# Designing a nanobody against a bacterial Fic family protein

Target, the Fic family protein: MNDQPWSHLITLNSVVDMHRESIARFGGDPFPEPVPGCVESSLGAAWNAELYAAKPGSVPGLCFAGCLLFYLIRNHCFVDGNKRAAWAASMEVLRTLGLTVHASDHEAEEFCLDVITGRASVHTGIDVCLWLAPRLLGLPDRR

Starting nanobody binder, numbered sequentially like the target: DVQLVESGGGLVQPGGSLRLSCAASESISRFLAMAWYRQGPGEQRELVAVIVGESYTLYADSVKGRFTISRDNAKNMVYLLMSNLRPEDTAVYYCNRSPDAPWGQGTQVTVSS

Folding the sequences together gives this model.
């Protein structure tokens, strides 16, 4: 079935489209196509982490957003633009949840580099969730 | 500016418990997330626990199962219940609404035999 449990938050095609748009806007090599199955595996791994972390009072999808960023970066599904695609995908999940992240472009870039290297204690997808959570803002107060 | 005052720290033996309190000068209900951080000797400040909304909590692996964050929006209070304390938990503890907001003085927790 194409109707995955996370499809109400984000789809495989949305991630691929965000990557393509990012390359078109900011540059980078879009070729070759993403590693077959890599983006879907990253989505599935992030959803499993969401289910594992679920407990009464959870905000559905918040753990998914952080773990998706982590896996898209670490699994290296694209030749170029992995950080930008991962960030965009995570932010789209949060937007669908009615949330946004208060972070400058510099802070976001530095954090994504830490995810790549494992610096600043970013070793798991839950560490990404821990970084995002105190930076969350609710819509419509984003303006 | 929201003023934050941390309290409840002290000296405790390993295995002991403490409850930290964070009093805010303004309503905290307008802040989606409230969090506790700590900074050990010679270390960078690290996130310990965060509460999003009224009941969604996340914890650093090092404290999961031992620490509990909560908030009482009516009293403008955030709490950190710490149990089964270890020497590694020795640090100055801070609460905040975001890592970019001004920090309070913190409260010292020292775990030693």

All structures and outcomes here are computed, not measured.

## The CDR loops

Problem: Is mutating the binder's Ser55 to Lys expected to increase affinity for the target?

Solution: No; a decrease is expected. This CDR2 serine hydrogen-bonds to the backbone of target Gly57, whereas lysine cannot be placed reliably. A long, charged side chain probably suits this close approach poorly. The starting design remains the parent.

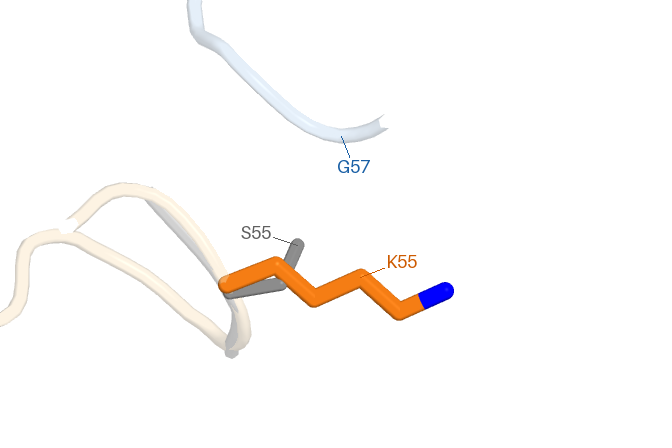
Ser55 to Lys beside target Gly57, with the old side chain gray, the new one orange and the target blue. Throughout, dashed lines are the polar contacts of just the one model drawn; the discussion ignores those that don't recur across predictions.

Problem: What does Pro99 to Glu, in the binder's CDR3, do to predicted affinity?

Solution: It reduces it sharply. Proline rests against target Pro134 and Arg135, while glutamate's position is uncertain. Lost packing and repulsion from nearby target Glu107 are plausible causes.

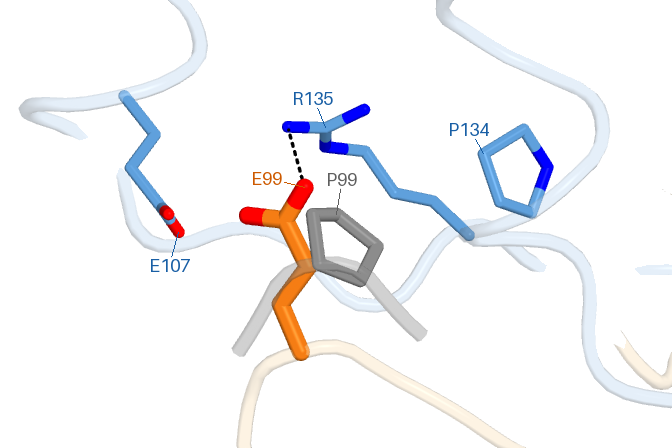
Pro99 to Glu, with target Glu107, Pro134 and Arg135.

Problem: Is a binder combining Leu32 to Val, Tyr56 to Met and Thr57 to Asp predicted to improve on the parent?

Solution: Yes, greatly, and this candidate becomes the parent. In CDR1, Val32 keeps leucine's contact with target Leu136 and adds target Leu99 and Leu137. In CDR2, Met56 covers target Ser58, Val59 and Leu62 as tyrosine does, and Asp57 turns a hydrogen bond with target Lys55 into a salt bridge. Binder Ala33 loses its packing against target Pro134. Charge pairing and a better hydrophobic fit may both help, but no single mutation can be credited.

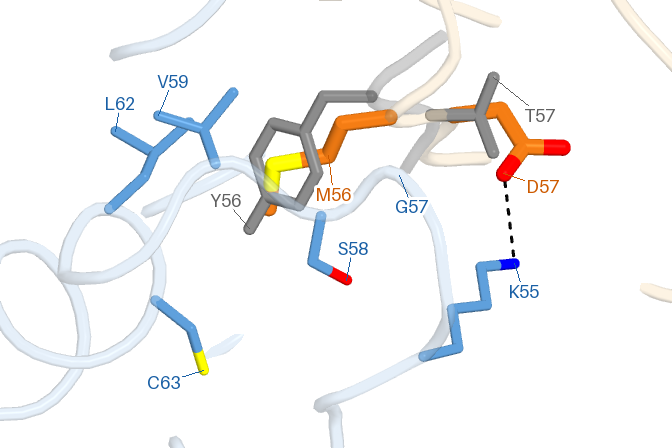
Tyr56 to Met and Thr57 to Asp, with target Lys55, Ser58, Val59 and Leu62.

Problem: Is the binder's Val52 to Ala expected to increase affinity?

Solution: Yes, an increase is expected, and the mutation is kept. Valine presses against target Val59, Leu62, Ala133 and Leu136; alanine only grazes the surface. Binder Glu54 gains packing and a backbone hydrogen bond with target Gly57, and binder Val50 reaches target Leu130, although binder Val32 loses its two added contacts. The smaller side chain may let CDR2 settle closer.

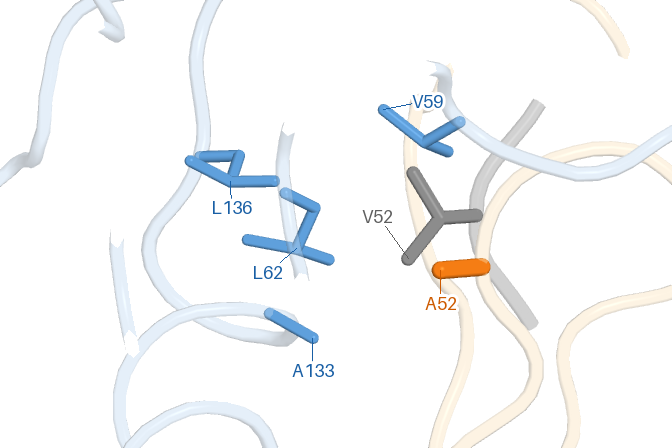
Val52 to Ala, with target Val59, Leu62, Ala133 and Leu136.

## Around target Pro134

Problem: What do the binder mutations Val50 to Tyr, Tyr59 to Leu and Pro99 to Tyr together do to predicted affinity?

Solution: They reduce it greatly. In the parent, Val50 lies against target Leu130, Ala133 and Pro134, Pro99 meets the same helix, and Tyr59 brushes Leu130. The candidate has no dependable bound arrangement, so crowding by the two new rings is only a guess.

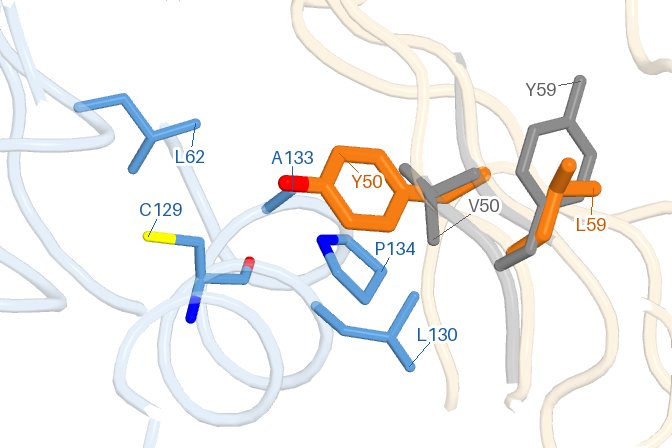
Val50 to Tyr and Tyr59 to Leu, overlaid on the parent's pose near target Leu130, Ala133 and Pro134.

Problem: Is a binder with Pro99 to Lys predicted to improve on the parent?

Solution: No, it is a step backward. Lysine forms a salt bridge with target Glu107 but gives up proline's contacts with target Pro134 and Arg135. Since both charges fare worse here, the rigid ring's fit probably matters more than charge pairing.

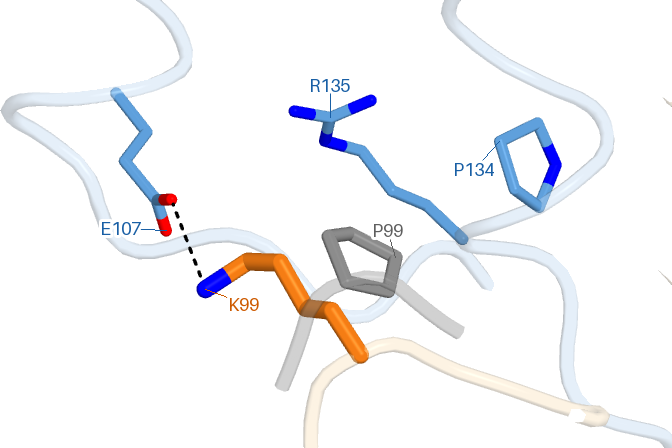
Pro99 to Lys, with target Glu107, Pro134 and Arg135.

## CDR2 and the target's Gly57 loop

Problem: Is the binder's Ser55 to Met expected to increase affinity?

Solution: No; a large decrease is expected. Serine now hydrogen-bonds with target Lys55, Pro56 and Gly57. Methionine retains only packing and a backbone-to-backbone bond with Gly57, and binder Val50 loses target Leu130. Serine's small hydroxyl seems well suited to the loop's exposed backbone.

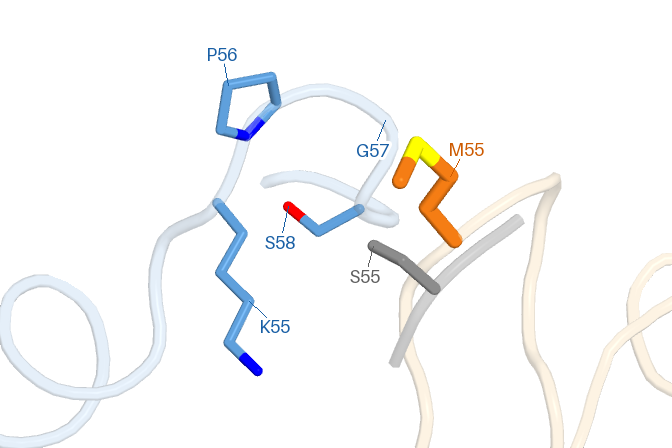
Ser55 to Met, with target Lys55, Pro56, Gly57 and Ser58.

Problem: What does the binder's Gly53 to Met do to predicted affinity?

Solution: It lowers it substantially. Glycine skims target Gly57 and Val59. Methionine packs against Val59, and binder Val32 regains target Leu99 and Leu137, but binder Glu54 and Val50 lose their holds on target Gly57 and Leu130, respectively. This reverses the shifts seen with Ala52, suggesting that bulk pushes CDR2 back out.

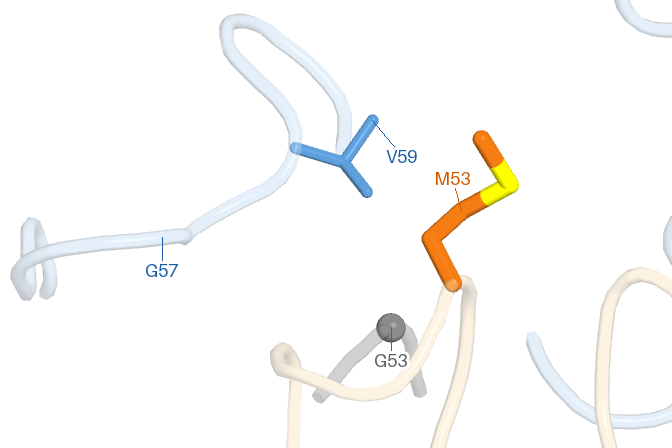
Gly53 to Met, with target Gly57 and Val59.

Problem: Is a binder with Met56 to Phe predicted to improve on the parent?

Solution: No, it is a large step backward. Both side chains touch target Ser58, Leu62 and Cys63. Elsewhere, binder Val32 gains target Leu99 while binder Val50 loses target Leu130. These changes hardly explain the drop, though flexible methionine may fit better than a rigid ring.

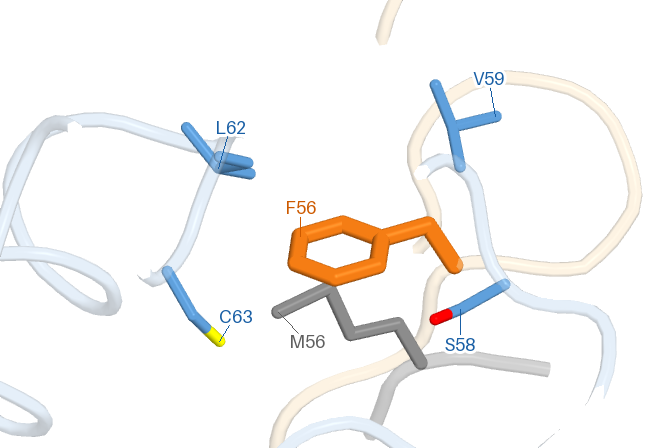
Met56 to Phe, with target Ser58, Val59, Leu62 and Cys63.

## CDR1 and CDR3

Problem: Is Ala33 to Ser, in the binder's CDR1, expected to increase affinity?

Solution: Yes, an increase is expected, and this candidate becomes the parent. Alanine makes only faint contact with target Ala133 and Pro134, whereas serine hydrogen-bonds to the Ala133 backbone. Gaining that bond with little added bulk apparently outweighs the lost contact between binder Val50 and target Leu130.

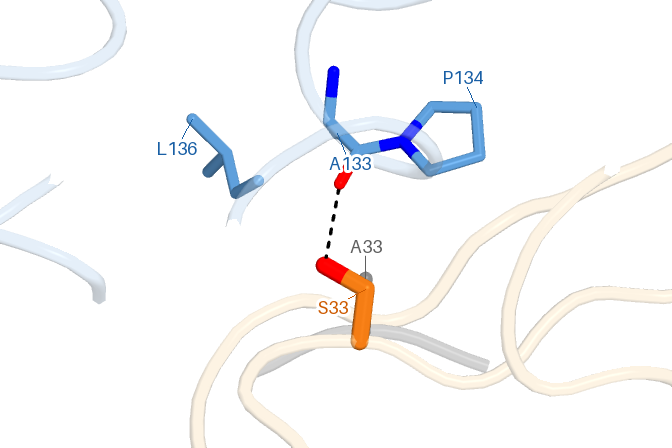
Ala33 to Ser, with target Ala133, Pro134 and Leu136.

Problem: What does Asp100 to Lys, in the binder's CDR3, do to predicted affinity?

Solution: It leaves it about the same, so the parent keeps aspartate. Lysine replaces a like-charge encounter with target Glu107 with a salt bridge. It still rests against target His102 but loses aspartate's hydrogen bond to it, so gain and loss may cancel.

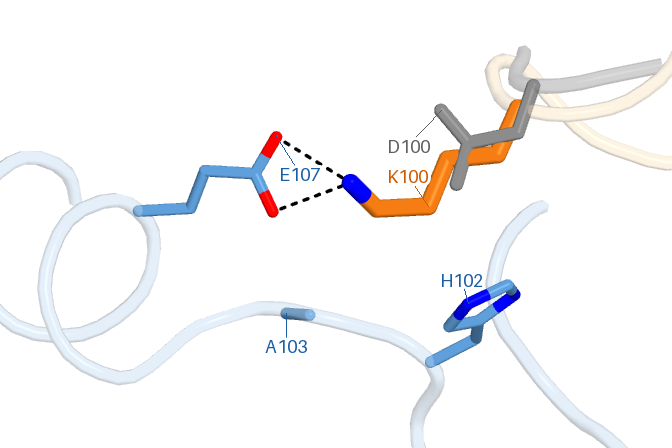
Asp100 to Lys, with target His102, Ala103 and Glu107.

## Across the binding face

Problem: Is a binder combining Ser55 to Val, Ser98 to His and Asp100 to Pro predicted to improve on the parent?

Solution: No, it falls far behind, and its placement is uncertain. Valine lacks the hydroxyl that now bonds to the backbone of target Pro56, Gly57 and Ser58. In CDR3, histidine adds bulk where serine grazes target Pro134, and proline removes the carboxylate beside target His102. Any of these could contribute.

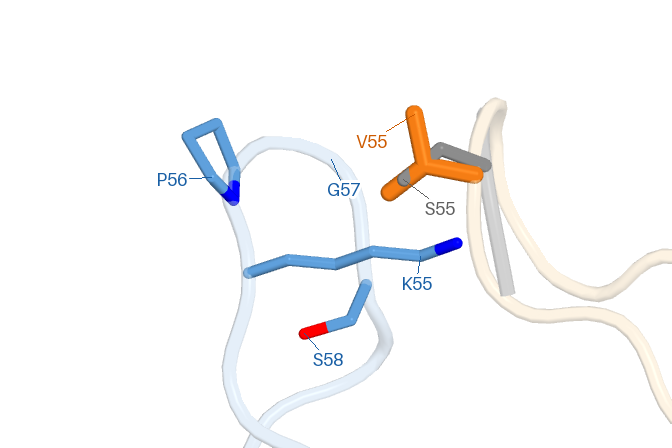
Ser55 to Val, overlaid on the parent's pose near target Lys55, Pro56, Gly57 and Ser58.

Problem: Are the binder mutations Ser33 to Val, Glu54 to Ala and Met56 to Phe together expected to increase affinity?

Solution: No; a steep decrease is expected, with no trustworthy picture of the new contacts. Valine cannot reproduce serine's hydrogen bond to target Ala133, and alanine shortens a residue lying against target Gly57. Phenylalanine is already unfavorable alone, but each mutation's share here is unknown.

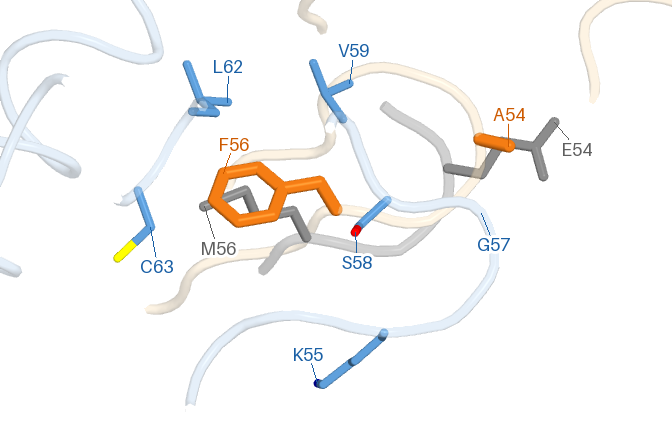
Met56 to Phe and Glu54 to Ala, with target Gly57, Ser58, Leu62 and Cys63.

Problem: What do the binder mutations Val50 to Ala, Gly53 to Ser and Tyr59 to Trp do to predicted affinity?

Solution: They reduce it greatly, and the candidate cannot be positioned with confidence. Alanine may weaken valine's packing against target Ala133 and Pro134. Serine and tryptophan enlarge residues that only brush the target, near its Val59 and Leu130, and might crowd those spots.

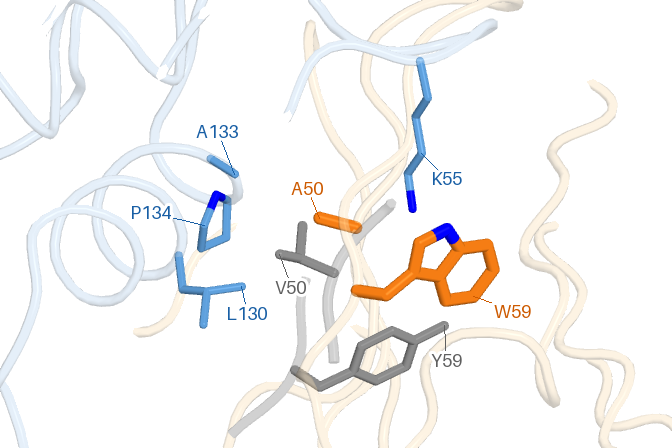
Val50 to Ala and Tyr59 to Trp, with target Lys55, Leu130, Ala133 and Pro134.

Problem: Is a binder with Ser33 to Lys, Ser55 to Asp and Ser98 to Tyr predicted to improve on the parent?

Solution: No, it is much worse, and its contacts are unresolved. Two serines that bond to target backbone, at Ala133 and around Gly57, become charged, while the third becomes a large ring near target Pro134. Lost hydrogen bonds, buried charge and crowding are all possible causes.

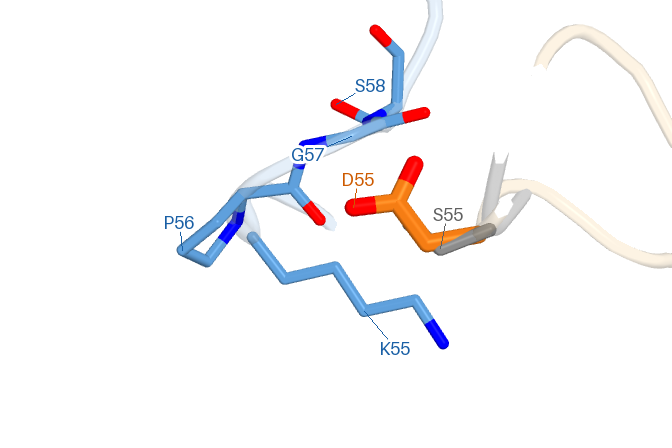
Ser55 to Asp, overlaid on the parent's pose near target Lys55, Pro56, Gly57 and Ser58.

## The whole interface

The best design carries Leu32 to Val, Ala33 to Ser, Val52 to Ala, Tyr56 to Met and Thr57 to Asp. It is predicted to be far better than the start, with a confidently modelled interface.

Its sequence: DVQLVESGGGLVQPGGSLRLSCAASESISRFVSMAWYRQGPGEQRELVAVIAGESMDLYADSVKGRFTISRDNAKNMVYLLMSNLRPEDTAVYYCNRSPDAPWGQGTQVTVSS

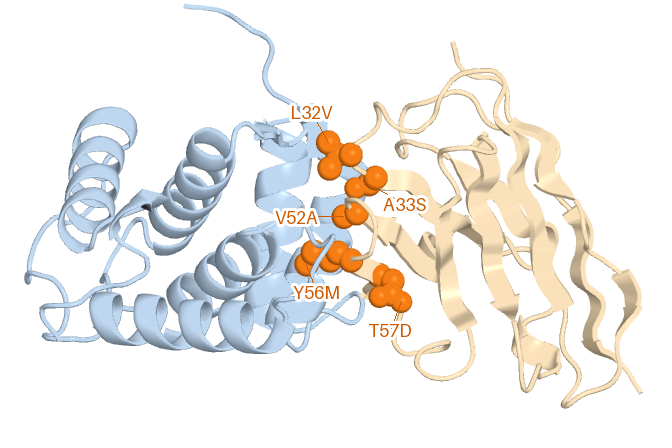
The final complex, with the target pale blue, the binder pale orange and the changed side chains as orange spheres.

The predictions favor a compact CDR2 against the target's Gly57 loop: small residues at binder positions 52 and 53, Ser55 for hydrogen bonds to the backbone, and methionine over phenylalanine at 56. Binder Asp57 pairs with target Lys55 and binder Val32 meets target Leu136, though neither is tested alone.

Along the target helix from Cys129 to Arg135, the favored design packs with its nonpolar Leu47, Val50, Leu58 and Pro99, and adds a hydrogen bond through the small, polar Ser33. The predictions argue against bulk at binder positions 53 and 55 and against charge at 99, and neither salt bridge to target Glu107 brings a net gain.